# Designing an antibody Fv against an HTH iclR-type domain-containing protein

The target is an HTH iclR-type domain-containing protein from Campylobacterota.

Target sequence: MSKNNGKFDLVFTTIIHKSRISHGLSNNDYCIANAIYHLSNNPDSKFKGWYFGKTETLAKMFEFSRATAYNCVQTLIEKGLVEKDIESGFLRTSKLWWSDFVNNTIVNKSKN

Starting Fv, numbered sequentially along each chain: VH: EVQLVQSGAEVKKPGESLKISCKGSGYDFSFAPVGWVRQMPGKGLEWMGDILPYFDEIYYSEKFKVQVTISADKSISTAYLQWSSLKASDTAMYYCARSNWARMDAFDYWGQGTLVTVSS VL: DIVMTQTPLSLSVTPGQPASISCRSSQSLLTKFGTSFLHWYLQKPGQSPQLLIYEESKRFEGVPDRFSGSGSGTDFTLKISRVEAEDVGVYYCMQVLQSPETFGQGTKVEIK

A model of the two together, with the target as the first chain:
């Protein structure tokens, strides 16, 4: 890990393929969105709710090229699942991500 | 008014240590990477590495990773480049620069440079 | 490492005439969104480098519109539509696709 055994060590990514496919995401897109979600939701962050690390950090986490990670982020922004602050460039997952990839899956699990 | 101000010129002998500094102001220093760029006399620019101060997250060019140490002190908004044992071949101008996330990691603001001269 | 090759290495231009600087990368720098991992800098005599063009073709704040950038993934061009005395210096292209980031050798622009 590029973060020196930091508290953001993602051991695995659970991919909900139904949500992934319905939004037209690659597995790599999903991995990047999920990483942004977890890394932005750190309560100890000065910029709580935002990911402010390098794109290369995301790339190295999954052994992606920097180009792959960049393209995934831009695809996620285009699809409305990730938001970028225009002035800082910081990233976060959107309400659409929360509704369709987090809350929806939790509700479906509890009903079944 | 983003500014990067570097420490003054240095004249050193081979084998001596050195730590040069780059102080950033006019922005949230801890949350933007600072890169280091070498320019040998009469030569072009070479990327040495960068640091994101908030995480102490450092990336080195393989060429430089055993030759220099990059560090930062967030409390005084300062990045450092240091050598434990200088060589004559370390004679160069050294620039620090701020990387901009929103502009694909372009170096949008640069320090004035620190000239390091290493001679016997 | 990605090798960046600039041509010409030196250019003498009559004031008011156009100038064109080429930069070739040893591999494609293209994103899937029509821009590239490429920036241009100018180092005026006795000064630090300054950002001119980022992401292949986007002008940085305060850069005159006589500067333009274009490219095709491996071949990039910086154009100055009318060279002025203040444009003298060394122009560098830089790739940020992969570590180590690399610069071209520089193109020195002088006034005849």
């Amino acid at each position: 890990m590029s973060k020196n055994n930091g508290k953001f060590d993602l051991v695995f990514t659970t991919i909900i393929h139904k949500s992934r496919i319905s939004h037209g995401l690659s597995n790599n897109d999903y991995c990047i969105a999920n990483a942004i979600y977890h890394l932005s939701n750190n309560p100890d962050s000065k910029f709580k709710g935002w990911y402010f690390g390098k794109t290369e950090t995301l790339a190295k986490m999954f052994e992606f090229s920097r180009a792959t990670a960049y393209n995934c982020v831009q695809t996620l922004i285009e699809k409305g699942l990730v938001e970028k602050d225009i002035e800082s460039g910081f990233l976060r997952t959107s309400k659409l991500w929360w509704s369709d990839f987090v809350n929806n899956t939790i509700v479906n699990k509890s009903k079944n | 008014e983003v500014q990067l101000v570097q420490s003054g010129a240095e004249v050193k002998k081979p084998g001596e240590s050195l730590k040069i500094s780059c102080k950033g102001s006019g922005y949230d220093f801890s949350f933007a990477p600072v890169g280091w760029v070498r320019q040998m006399p009469g030569k072009g620019l070479e990327w040495m590495g960068d640091i994101l101060p908030y995480f102490d997250e450092i990336y080195y060019s393989e060429k430089f990773k055993v030759q220099v140490t990059i560090s930062a002190d967030k409390s005084i908004s300062t990045a450092y480049l240091q050598w434990s044992s200088l060589k004559a071949s370390d004679t160069a101008m050294y620039y620090c620069a701020r990387s901009n996330w929103a502009r694909m990691d372009a170096f949008d603001y640069w320090g004035q440079g620190t000239l390091v001269t290493v001679s016997s | 490492d990605i090798v960046m090759t600039q041509t010409p290495l030196s250019l003498s231009v009559t004031p008011g005439q156009p100038a064109s600087i080429s930069c070739r990368s040893s591999q494609s720098l293209l994103t899937k969104f029509g821009t590239s991992f490429l920036h241009w800098y100018l180092q005026k005599p006795g000064q630090s480098p300054q950002l001119l063009i980022y992401e292949e073709s986007k002008r940085f704040e305060g850069v005159p519109d006589r500067f333009s950038g274009s490219g095709s993934g491996t071949d990039f061009t910086l154009k100055i539509s009318r060279v002025e005395a203040e444009d003298v210096g060394v122009y560098y292209c830089m790739q940020v696709l992969q570590s180590p980031e690399t610069f071209g050798q520089g193109t020195k622009v002088e006034i005849k």

All structures and binding outcomes here are predictions from modeled complexes, not measurements.

## The VL loops and VH CDR-H2

For the binder in complex with the target, VL F37G is predicted to be a strongly affinity-reducing swap. In the starting design, VL Phe37 rests against Ala67 and Tyr70 on a target helix. With glycine, no reliable binding pose emerges, plausibly because that helix loses the ring covering it. The starting design remains the running best.

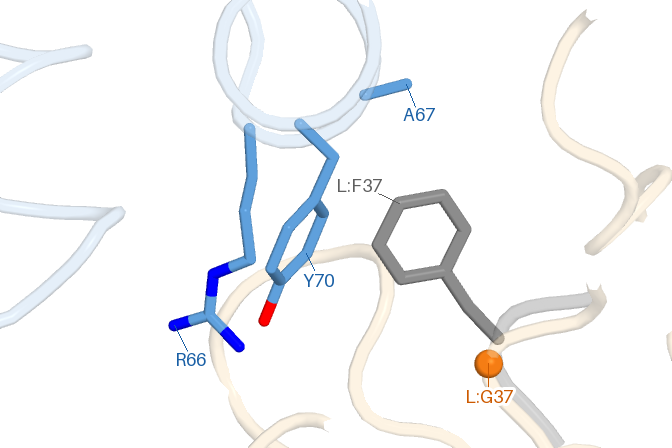
VL F37G near target Arg66, Ala67 and Tyr70, with the old side chain gray, the new one orange and target residues blue. In every panel, a dashed line is a polar contact in that particular model; some don't hold up in repeat predictions, and the text doesn't count them.

Bottom line on VH L52I and Y59P with VL L97Y and S99N: much poorer predicted binding. VH Tyr59 lies against target Lys54, Glu56 and Lys60 and hydrogen-bonds to Thr57, while VL Leu97 touches target Ala67; the other two positions only graze the surface. The variant has no dependable pose. Proline lacks tyrosine's reach and hydroxyl, but its effect is not isolated.

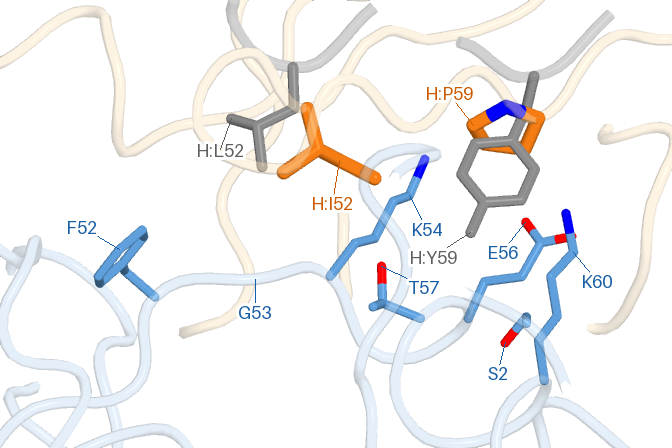
VH Y59P and L52I near target Phe52, Lys54, Glu56, Thr57 and Lys60.

Swapped into the running best, VH Y54L, Y59Q, W101H and A102W severely impair modeled binding. VH Tyr54 and Trp101 both contact target Phe52, and VH Tyr59 bonds to target Thr57. All three aromatics shrink while VH Ala102 grows, so the loss of a credible pose has several possible causes.

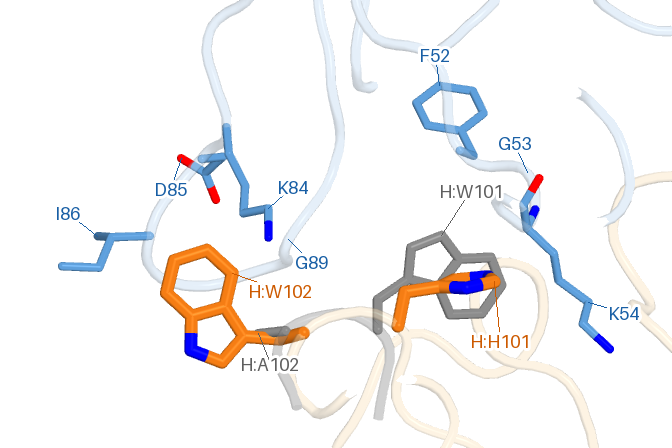
VH W101H and A102W near target Phe52, Lys54, Lys84 and Ile86.

In simulations, the variant with VH D50S and Y54K plus VL F33Y and F37M is predicted to bind far less favorably than the running best. VH Asp50 forms a salt bridge with target Lys54 that neutral serine cannot make. The other swaps alter rings facing target Phe52 and the helix from Ala67 to Glu78, and the new complex is too uncertain to interpret.

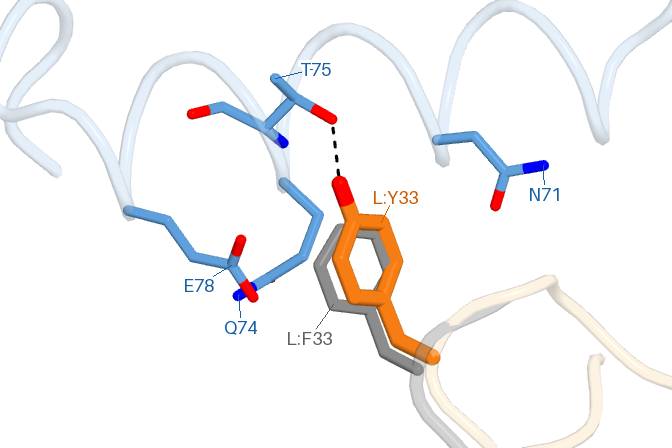
VL F33Y near target Asn71, Gln74, Thr75 and Glu78.

## The CDR3 loops and their neighbors

The VH A102V variant probably binds much worse, according to the prediction. VH Ala102 only brushes target Lys84 and the stretch from Ile86 to Gly89, yet valine leaves no trustworthy pose. Such light contacts do not explain so large a loss.

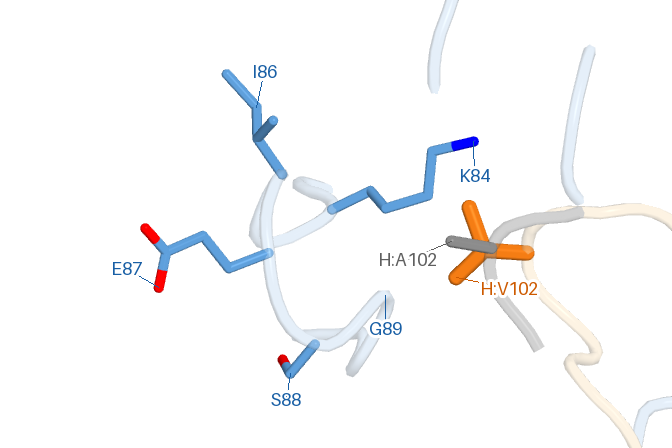
VH A102V beside target Lys84 and Ile86 through Gly89.

The mutant with VH D28A and D105E plus VL K32H and S99N is expected to bind far less avidly than the running best. Only VL Lys32 is firmly engaged beforehand, hydrogen-bonding to target Thr75 and, through its backbone, to target Asn71. The shorter histidine might disturb this arrangement, but the variant gives no settled structure to check.

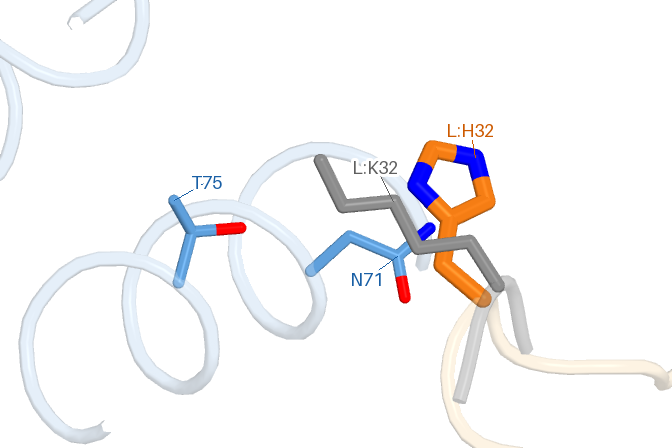
VL K32H beside target Asn71 and Thr75.

In the modeled complex, VH F31E with VL F37K, V96E and E101D is a sharply affinity-reducing combination. VH Phe31 contacts target Lys46, Phe47 and Phe52, while VL Val96 and Glu101 hold target Arg66 by a backbone hydrogen bond and a salt bridge, respectively. No convincing pose survives, perhaps partly because two nonpolar rings become charged groups, which are costly to bury.

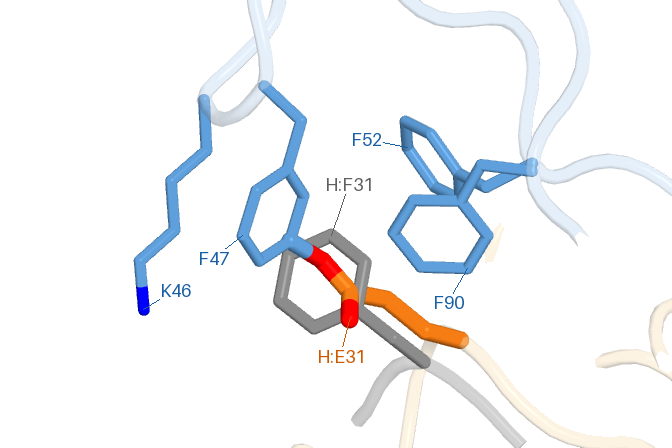
VH F31E near target Lys46, Phe47, Phe52 and Phe90.

Bottom line on VL E101V: far poorer computed binding. Valine cannot keep the salt bridge to target Arg66, and the Fv is no longer reliably placed. Because this swap comes alone, it suggests that the charge pair is an important anchor.

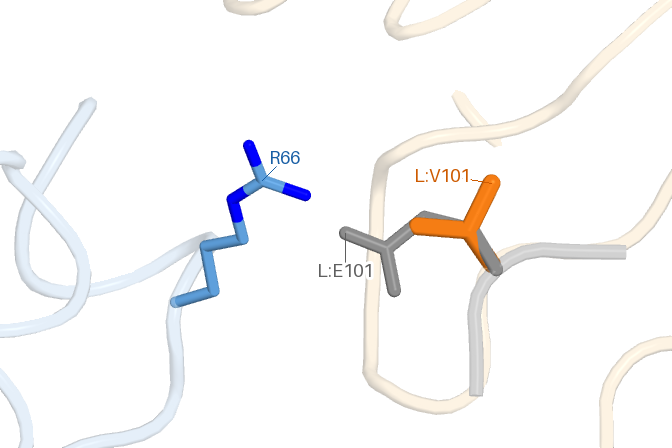
VL E101V beside target Arg66.

## Around target Phe52 and the Tyr70 helix

Introduced into the running best, VH Y54L greatly impairs predicted binding. VH Tyr54 leans on target Phe52, whereas leucine yields no clear binding mode. Hydrophobicity alone seems insufficient here; a broad, flat ring may fit better than a branched chain.

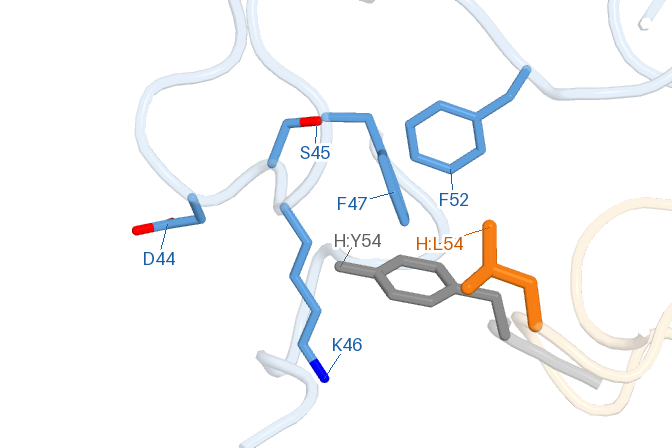
VH Y54L near target Asp44 through Phe47 and Phe52.

In simulations, VH A102T with VL F33L, F37M and V96E is computed to bind much less favorably than the running best. The variant removes both VL phenylalanines lining the target helix from Ala67 to Glu78 and puts a branched residue at VH 102, as A102V does. Either could contribute, and the resulting pose is doubtful.

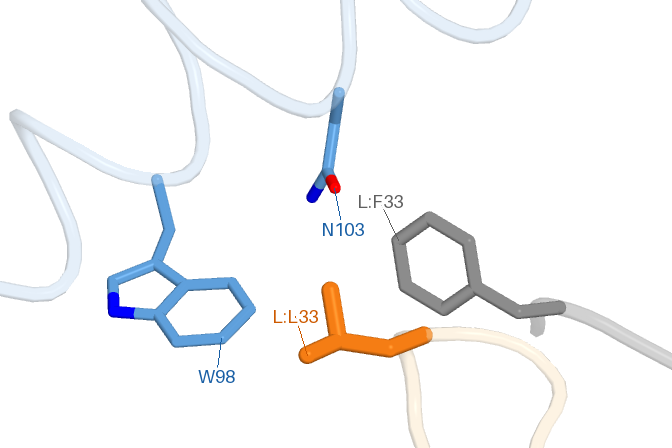
VL F33L, with the old binder overlaid on the new pose, near target Trp98 and Asn103.

The VH F31Y variant probably binds much better, by the prediction. Tyrosine keeps the ring contacts with target Lys46, Phe47 and Phe52 and adds a hydrogen bond to the Lys46 backbone. The hydroxyl likely secures a ring that already fits, outweighing a lost contact between VL Phe33 and target Thr75. This variant becomes the running best.

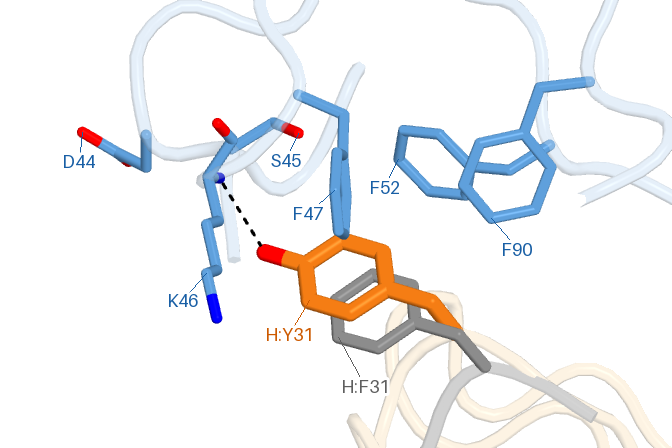
VH F31Y near target Lys46, Phe47, Phe52 and Phe90.

The VH D28I, I51L, L52H and A102K mutant is expected to bind far less avidly than the running best. With VH Tyr31 in place, VH Asp28 forms a salt bridge with target Lys46, and VH Leu52 meets target Gly53. Isoleucine forfeits that bridge, and the new lysine may repel target Lys84, but without a reliable pose both explanations are tentative.

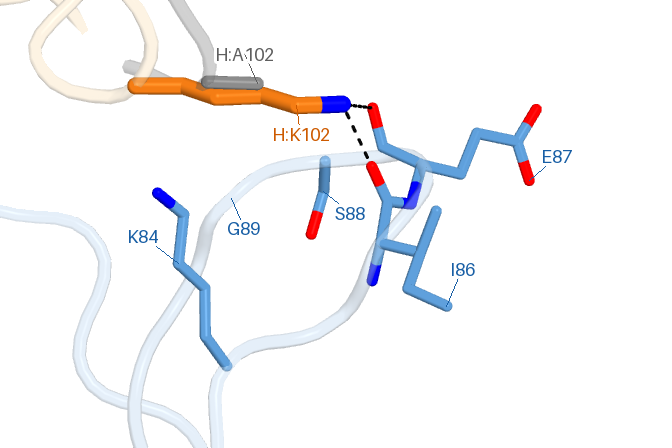
VH A102K beside target Lys84 and Ile86 through Gly89.

For the binder now carrying VH Tyr31, VH Y54L is predicted to be a strongly affinity-reducing swap. Here VH Tyr54 touches target Met1, Asn42, Ser45 and Phe52 and hydrogen-bonds to the Ser45 backbone. Leucine again leaves the pose unresolved, so the penalty holds in both backgrounds.

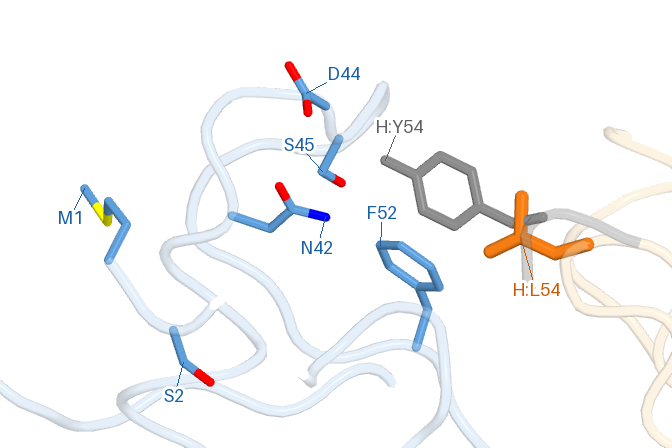
VH Y54L near target Met1, Asn42, Ser45 and Phe52.

Bottom line on VH A32F, Y54F and W101L with VL F33H: improved predicted binding. VH Phe32 reaches target Ser88 and Phe90, where alanine has no lasting contact. VH Phe54 loses the hydrogen bond to target Ser45 but keeps a ring against target Asn42, Ser45 and Phe52. VH Leu101 stays on target Phe52, Gly89 and Phe90, giving up tryptophan's contacts with Gly53 and Lys54 and its bond to the Phe52 backbone.

On the helix, VL His33 adds hydrogen bonds to target Thr75, Glu78 and the Asn71 backbone, suggesting that a polar ring suits this polar surface. No single swap can take the credit, and all four carry forward in the new running best.

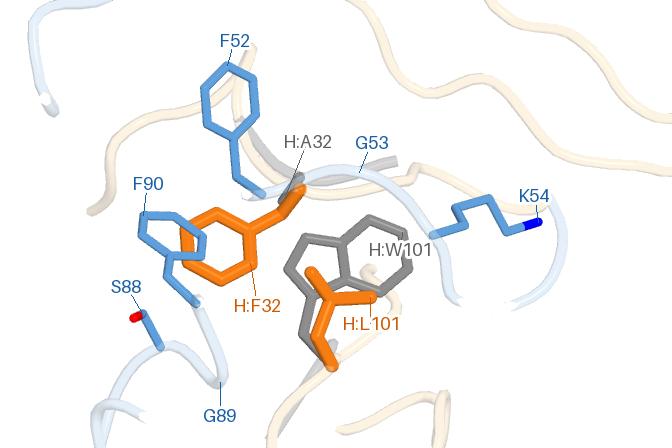
VH W101L and A32F near target Phe52, Lys54, Ser88 and Phe90.

## The VH loops around target Lys54

Swapped into the running best, VH F55Y, L101D and A102M with VL E101T impair modeled binding. VH Tyr55 keeps target Phe52 but loses Gly6, and VH Asp101 trades nonpolar packing for a hydrogen bond to target Thr55. VL Thr101 drops the bridge to target Arg66. These losses apparently outweigh the contacts of VH Met102 with target Ile86, Glu87 and Gly89, although a longer side chain evidently fits there in this variant.

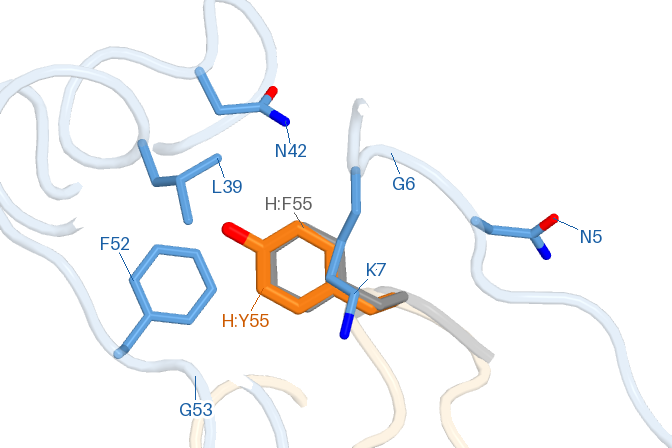
VH F55Y near target Gly6, Asn42 and Phe52.

In simulations, the variant with VH P33L, E57Y and A102S plus VL L97I is predicted to bind less favorably than the running best. VH Tyr57 touches target Phe8 in place of glutamate's hydrogen bond to target Thr57, while VH Ser102 gains a bond to the target Glu87 backbone. VH Leu33 and VL Ile97 keep their partners, and contacts elsewhere are both gained and lost. Releasing target Thr57 is one possible cost.

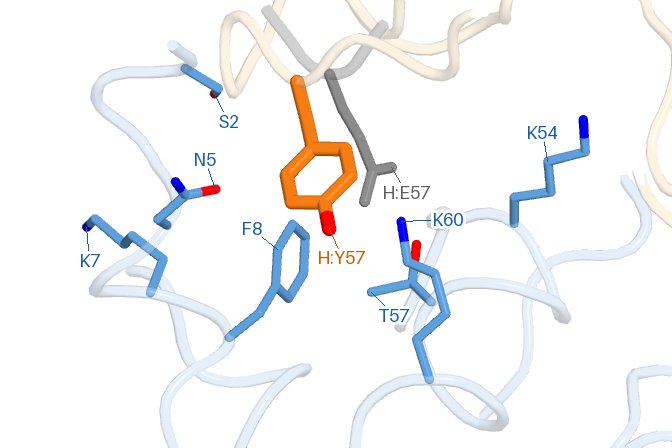
VH E57Y near target Phe8, Lys54, Thr57 and Lys60.

The variant with VH P33D and F54Q plus VL T31A and T35Y probably binds worse, as modeled. VH Asp33 gains a salt bridge to target Lys54, and VL Tyr35 a hydrogen bond to target Gln74. However, VH Gln54 retains only target Phe52, and VL Ala31 loses target Tyr70. The new polar bonds seem not to repay the lost packing.

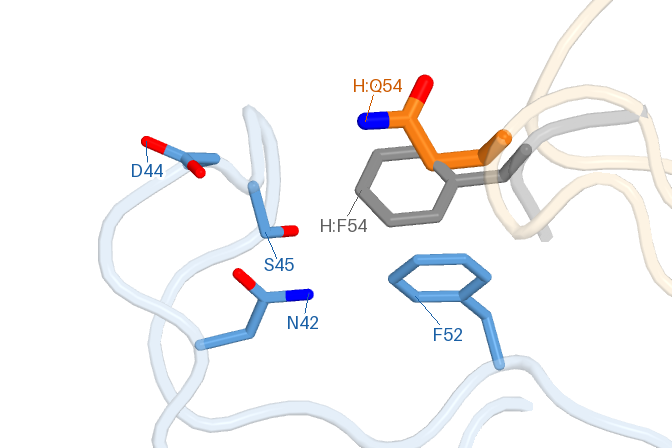
VH F54Q near target Asn42, Asp44, Ser45 and Phe52.

## The whole interface

The best design carries VH F31Y, A32F, Y54F and W101L with VL F33H, and is predicted to bind far better than the start.

Final Fv: VH: EVQLVQSGAEVKKPGESLKISCKGSGYDFSYFPVGWVRQMPGKGLEWMGDILPFFDEIYYSEKFKVQVTISADKSISTAYLQWSSLKASDTAMYYCARSNLARMDAFDYWGQGTLVTVSS VL: DIVMTQTPLSLSVTPGQPASISCRSSQSLLTKHGTSFLHWYLQKPGQSPQLLIYEESKRFEGVPDRFSGSGSGTDFTLKISRVEAEDVGVYYCMQVLQSPETFGQGTKVEIK

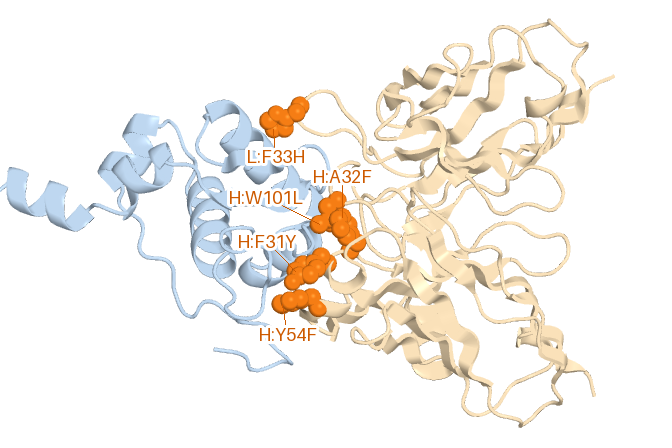
The final complex, with the target pale blue, the binder pale orange and side chains that differ from the start as orange spheres.

The predictions favor an aromatic and nonpolar cluster around target Phe52 and Phe90. Tyrosine at VH 31, which also bonds to the target Lys46 backbone, is the only gain traced to a single swap. VH 54 appears to need an aromatic ring, while VH Phe32, Phe55 and Leu101 complete the cluster, with support only from combined swaps.

The favored design also pairs acids with the target's basic residues: VL Glu101 with Arg66 most clearly, then VH Asp50 with Lys54 and VH Asp28 with Lys46. VH Glu57 and Tyr59 hydrogen-bond to target Thr57. Along the target's Tyr70 helix, VL Phe37 supplies a nonpolar ring and VL His33 a hydrogen-bonding one.

The clearest choices to avoid are glycine at VL 37, valine at VL 101 or VH 102, and leucine at VH 54. More broadly, the predictions disfavor combinations that add new contacts while giving up these established anchors.